# Editing a minibinder against an Actinomycetes synthase

The target is 2-succinyl-6-hydroxy-2,4-cyclohexadiene-1-carboxylate synthase from Actinomycetes. Its binding site combines glycine-rich loops with helices bearing charged and nonpolar side chains. An 86-residue minibinder meets this surface mainly through its third and fourth helices.

Target sequence: MGELSGFTGQYDGERLSGVCGGPRGRATVVLLHGAGNGSKERLLPLAGEFAAAGCHALAFDFSGHGESSGTLARLSLRRRFEQAVAVIDAHAPAADPLLLVGFSMSGQTVADLVRHYGGRVAGLALCAPAVYAPDAWDLPFGDGRGRFTEILRTPDSWRDSPALRVYGAYAGRAVLTVPGTDTVIPAAVTRALHEALSARADYTRLELPDADHKLGLWFREHARDRRRLVSALLTAPGGPAGEVPGAVVDQRL

Starting binder: SLEEEIEDLIDDLIFYQKKFKIPNKVSKEDLREFFKENPEEARASLKKFKRLLKGADSEEAREEALKDAYHTVMQMMDEYRWFRKQ

Predicted starting complex, target first:
């Protein structure tokens, strides 16, 4: 697991729990868990793999998750973004380029962070990602009127997601990790993300034929596939192992 | 047993849904099917709920724990496309 150390702090009115560790200066890899029972605990082996590869690794529990305070009911896509920014600003060295790794719901959060940090995001990996309609942005997940759920269940509402335009313009290193037995993310969503990321990015599609949607749990138990993801995100064309790909190869325009 | 604990959790979730008249309701059968197909999530939901209940010293705190458990499960079912597979 490397030398990951725990931290807690006050962000966005919540006590958030996280871990960070690994060498500074090359890049900070930010691992962003999904919805539901997602947590940094599920991502610790992957975080350790990035740390062992020479990155500073950073993972935390969004409010209502894991060891953090708050409730899922009061969380929203906007609050996930704001918490991620607060944690990154506090725990990623300002001089480090960012590598963003997002699972499921964090397909939206990674896009929001790309828009916020711009060129500092040297690379990203999306693991079974989802994207969301703009009308869902401010809605608490436990809204008493069920409005978040109503939008989520509206067919094709995701097609209006601003995340798709962010990914279509993204020119850094991009990895799309697709579980072969995923029954959760519609194929059309995956196809749209594939098309967007292939437009300008230094793009790799990583197929995991035996994996299901729960890629955080998958990577916890499958070291070979953890290493494949790490290698895909960190390997620059013609560069040494461990070099930040986006910092070296962001020439694809 | 784990099976009995999952059933107790399901009963608690249905109780919450009914008490607060939550829209977009699920049935006990929907919850049983979801947890049967996703045993890792059942275990995680039980663990979180038990932890929150252990720390709850009031009816309000217990209700917050139940609210959190309910919305966690609903979000997972939405994410795992229980409601939108069709």

All structures, and all judgments of whether an edit strengthens, weakens or preserves binding, are computed rather than measured.

## K67S/H71F

Under K67S/H71F, predicted affinity moves upward. On helix 4, K67 only grazes target A73, and serine makes no lasting contact. H71 rests against target A73 and G142, while phenylalanine keeps the G142 contact. Binder T72 also gains target L72, and binder R84 settles against target T183. A nonpolar ring may suit the glycine loop, though neither edit is tested alone. Both enter the working design.

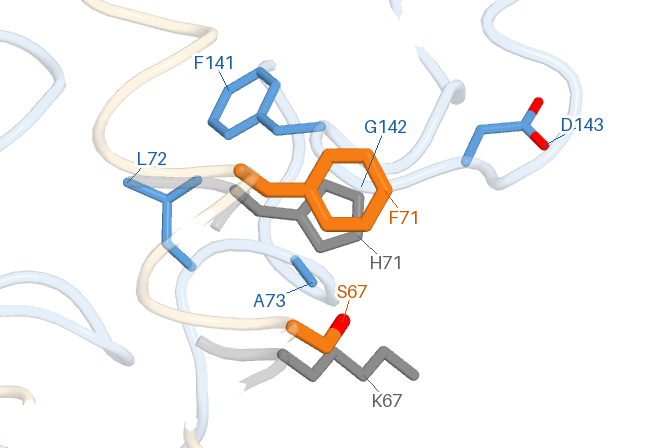
H71F and K67S, with old side chains gray, new ones orange, and target residues including A73, F141 and G142 blue. Here and below, any dashes link polar atoms that lie close in one sampled model; the text goes by what most predictions agree on, which may be fewer bonds.

## S45Y/T72Q/Q75K

Should the binder carry S45Y/T72Q/Q75K, its affinity is expected to fall sharply. S45 on helix 3 hydrogen-bonds to target N37. On helix 4, T72 and Q75 lie against target L72, and Q75 bonds to the target G36 backbone. The variant cannot be placed reliably, so crowding of these close contacts is only a possible cause. The edits are dropped.

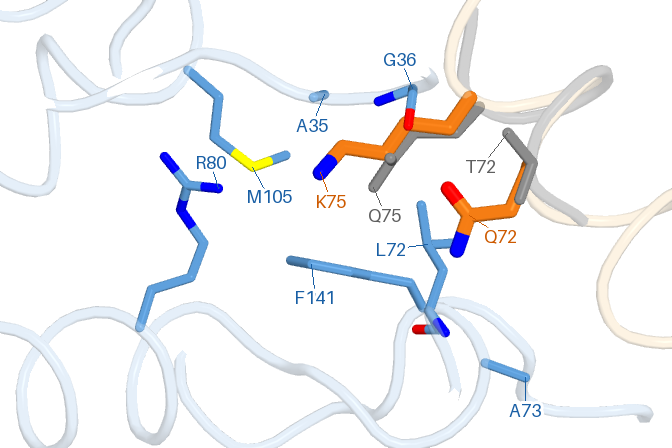
Q75K and T72Q, laid onto the earlier design's pose, near target A35, G36, L72 and F141.

## T72W/R84T/Q86W

Compared with the working design, T72W/R84T/Q86W shows a large loss of predicted affinity. W72 keeps threonine's partners and adds target N37. T84 loses a backbone hydrogen bond to target T183, and terminal residue 86 trades target D156, W158 and P186 for L152. Binder E41 also loses its bonds to target N37, suggesting that the bulky W72 disturbs helix 3's fit. The working design stands.

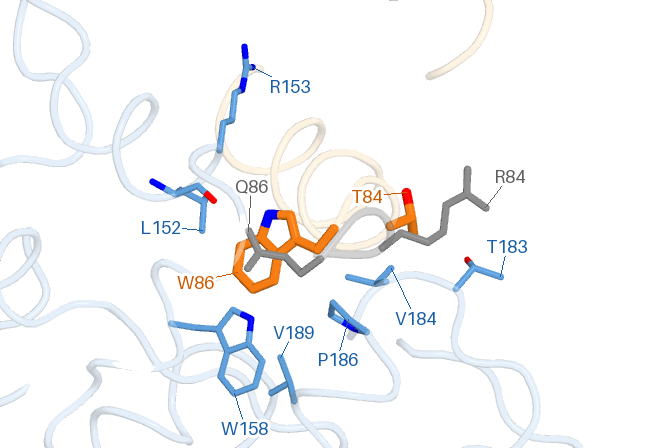
Q86W and R84T beside target L152, W158, T183 and P186.

## D68H/E79L

The D68H/E79L variant is predicted to bind more weakly than the working design. On helix 4, D68 hydrogen-bonds to the target L72 backbone, whereas histidine touches target G64 instead. E79 loosely borders a partly polar pocket containing target S104 and H213, while leucine leans on target L152. Lost polar complementarity at either position could be responsible. Neither edit is kept.

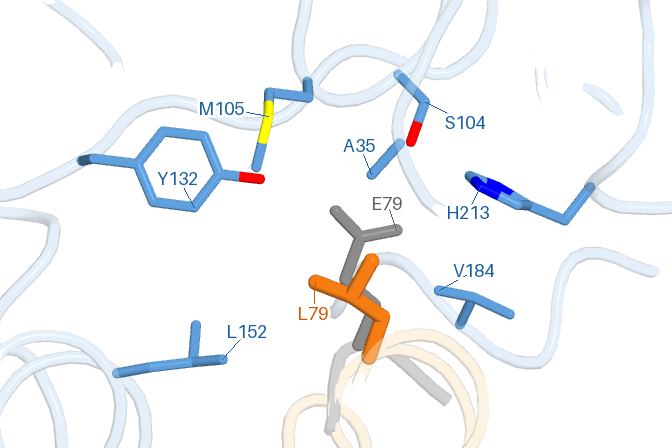
E79L among target S104, Y132, L152 and H213.

## E41V/D68N/R84K

Under E41V/D68N/R84K, computed affinity hardly moves. Asparagine, similar in shape to aspartate, preserves the bond to the target L72 backbone. V41 gives up hydrogen bonds to target N37 and a salt bridge to target R42, and K84 lets go of target T183. New packing, including binder W82 against target W158, may compensate. The working design is unchanged.

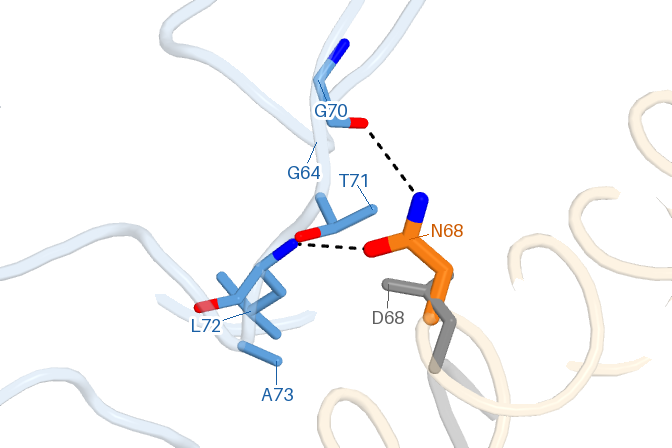
D68N beside target T71, L72 and A73.

## D78E/R84W

With D78E/R84W, affinity is expected to fall. Both positions lie on helix 4. The longer E78 retains the salt bridge to target R153 but loses the hydrogen bond to target T149. W84 exchanges target T183 for L152. Since the preceding variant tolerates losing target T183, aspartate's precise reach may matter more, although tryptophan's bulk could also cost. Both edits are discarded.

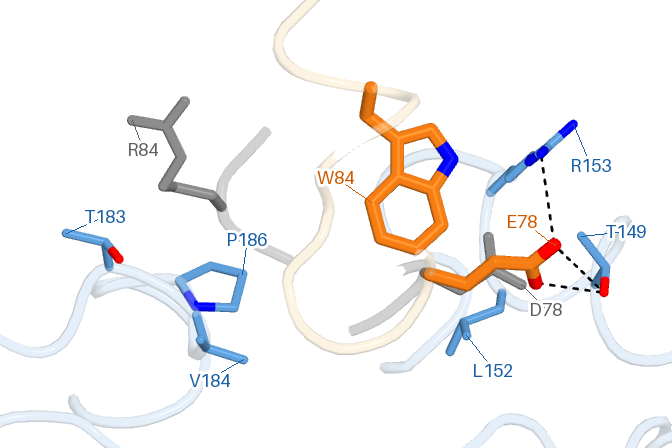
D78E and R84W with target T149, L152, R153 and T183.

## A44T/M76Y

Relative to the working design, A44T/M76Y shows a steep loss of modelled affinity. On helix 3, T44 keeps alanine's contact with target N37 and adds a hydrogen bond to target R42. On helix 4, M76 covers target G36 and N37, while tyrosine shifts to G36 and K214. Flexible methionine may fit this loop better, but the contacts do not explain so large a drop. Neither edit stays.

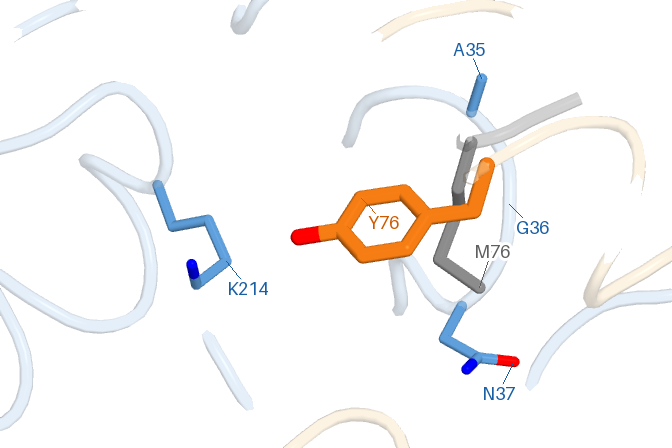
M76Y near target G36, N37 and K214.

## N38W/A44I/D78Q

The N38W/A44I/D78Q variant is predicted to bind far more weakly. In the working design, loop residue N38 hydrogen-bonds to target K214, A44 touches target N37, and D78 engages target T149 and R153. All the replacements are larger and might disrupt this fit, but there is no trustworthy model of the complex to check. They are set aside.

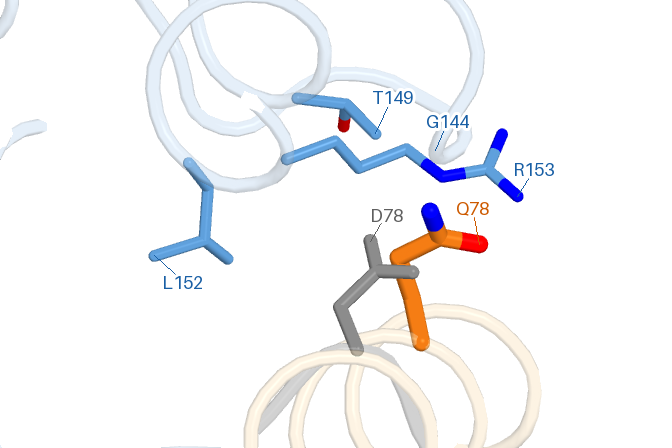
D78Q with target T149, L152 and R153.

## N24F/A44E/F83G

Under N24F/A44E/F83G, predicted affinity rises. Loop residue N24 scarcely reaches the target, whereas phenylalanine spreads across target G146, T149, E150 and R153. E44 stays against target N37 and adds a salt bridge to target R42.

Near the end of helix 4, G83 gives up ring contacts with target L152 and P186 but forms a hydrogen bond between its backbone and that of target V184. Binder W82 gains target A130, W158 and P186, perhaps because removing the neighbouring ring makes room. The credit cannot be divided here, and all three edits join the working design.

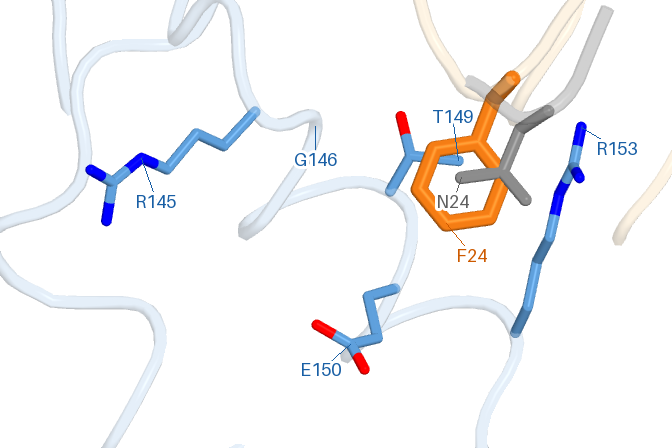
N24F beside target G146, T149, E150 and R153.

## F24Y/D68Y

Should the binder carry F24Y/D68Y, its affinity is expected to drop steeply. Y24 touches the same residues as phenylalanine. Y68 makes broader contact than aspartate, but its hydrogen bond moves from the backbone of target L72 to that of G64, and binder E64 loses target T71. Together with the histidine and asparagine variants, this suggests that rings fit position 68 poorly. The edits are dropped.

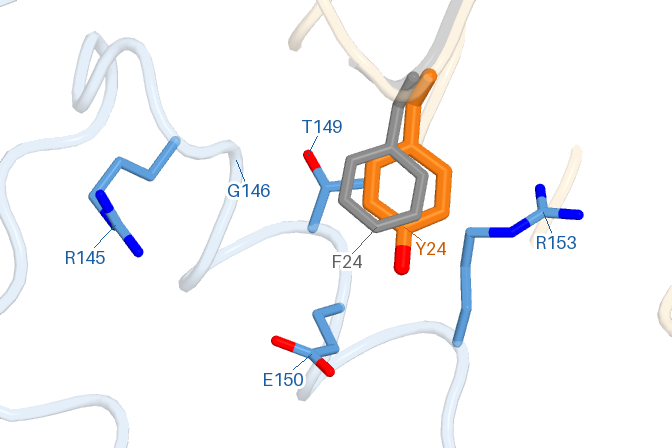
F24Y beside target G146, T149, E150 and R153.

## Y80Q/R81M

Compared with the working design, Y80Q/R81M shows essentially no change in predicted affinity. Position 80 on helix 4 only skims the target with either side chain. Methionine replaces a positive charge near target R153 with packing. That looks favorable, but may be offset as binder Q75 loses target F141 and binder E79 loses target V184. Neither edit is adopted.

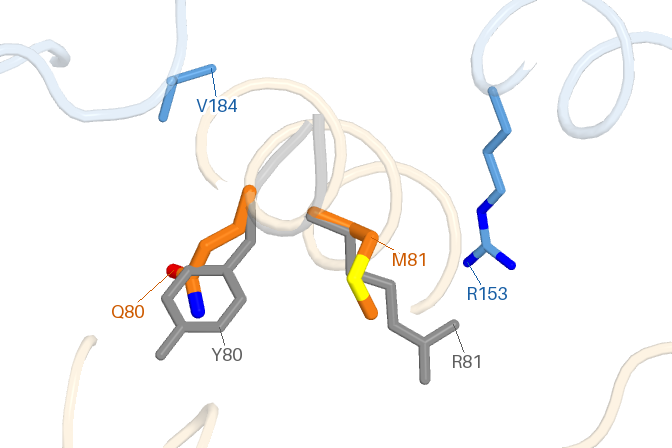
Y80Q and R81M with target R153 and V184.

## E40W/E41K

The E40W/E41K variant is modelled to bind much more weakly than the working design. These helix 3 glutamates form salt bridges with target R220 and R42, respectively, and their replacements make only glancing contact. Binder N38 and S45 lose their hydrogen bonds too. Because the E41V variant is tolerated, the likelier causes are losing E40, placing lysine against a basic surface, or both. The glutamates stay.

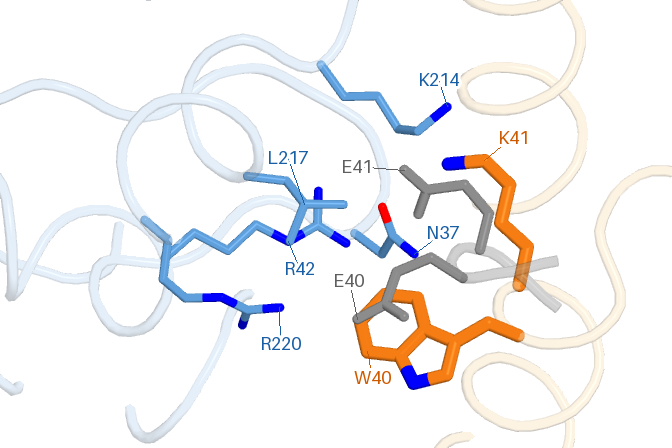
E41K and E40W near target N37, R42, K214 and R220.

## E79N/R81D

Under E79N/R81D, computed affinity moves downward. The shorter N79 loses glutamate's contact with target V184. D81 removes the like charge near target R153 but forms no steady salt bridge. Binder G83 also loses its backbone bond to target V184, so the end of helix 4 may be less well seated. The working design stands.

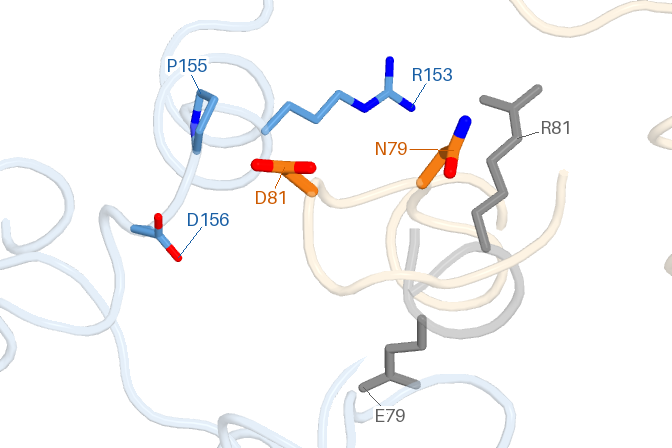
E79N and R81D, with the old binder laid onto the new pose, near target R153, P155 and D156.

## M76E/D78L/R81W

With M76E/D78L/R81W, affinity is expected to decline. E76 gains a bond to the target N37 backbone and a salt bridge to target K214, but binder N38 loses that lysine and binder E44 loses target R42. Leucine cannot keep D78's hydrogen bond to target T149, and W81 finds no stable partner. The new interactions apparently fail to repay those lost. None of the edits is kept.

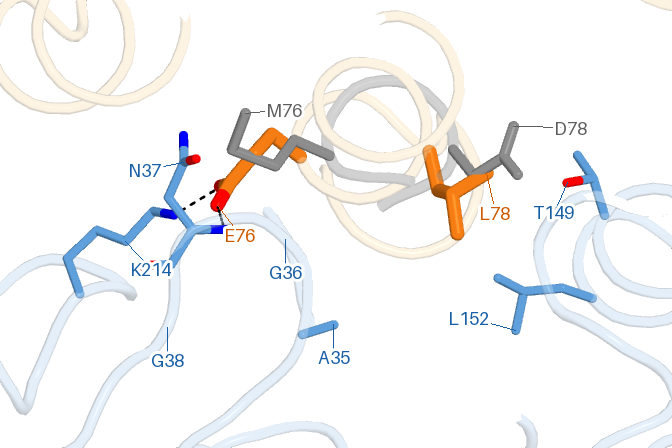
M76E and D78L with target N37, T149, L152 and K214.

## F24G/K54R

Against the working design, F24G/K54R shows about the same predicted affinity. Glycine loses all of F24's packing around target T149 and R153, while position 54 on helix 3 has no lasting contact either way. Binder R51 gains a bond to the target G66 backbone. The ring thus appears dispensable, hinting that A44E or F83G matters more to the earlier gain. These edits are not carried forward.

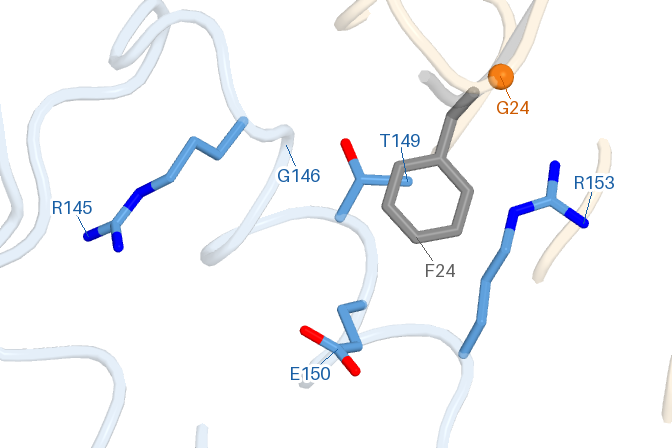
F24G beside target G146, T149, E150 and R153.

## The resulting design

The best design carries N24F/A44E/K67S/H71F/F83G. It is predicted to bind far better than the starting binder, with a confidently modelled interface.

Final sequence: SLEEEIEDLIDDLIFYQKKFKIPFKVSKEDLREFFKENPEEARESLKKFKRLLKGADSEEAREEALSDAYFTVMQMMDEYRWGRKQ

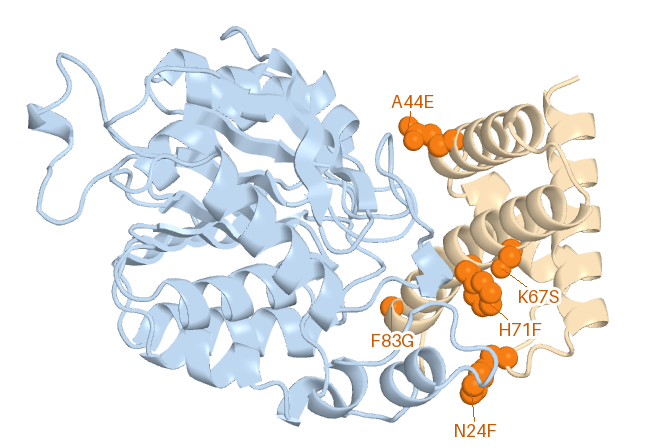
The final complex, with the target pale blue, the binder pale orange and side chains that differ from the start as orange spheres.

## What this target wants

Because the edits come in groups, preferences at single positions are inferences. On binder helix 3, the predictions favor acidic side chains facing target R42 and R220, particularly E40 and E44, with small, polar S45 beside target N37.

On helix 4, they favor aspartate or asparagine at 68 for the target L72 backbone, and phenylalanine at 71. Compact T72, hydrogen-bonding Q75 and flexible M76 cover the target's A35–N37 loop. Binder D78 bonds to target T149, and E79 reaches target V184. Aromatic W82 lies against a nonpolar target patch, with glycine beside it allowing a close backbone approach.

The predictions argue against rings at binder positions 68 and 76, larger residues at 72, replacing D78 or E79, and turning the acidic 40–41 pair positive. Positions 24, 80 and 81 appear more forgiving, and extra contacts alone do not ensure stronger predicted binding.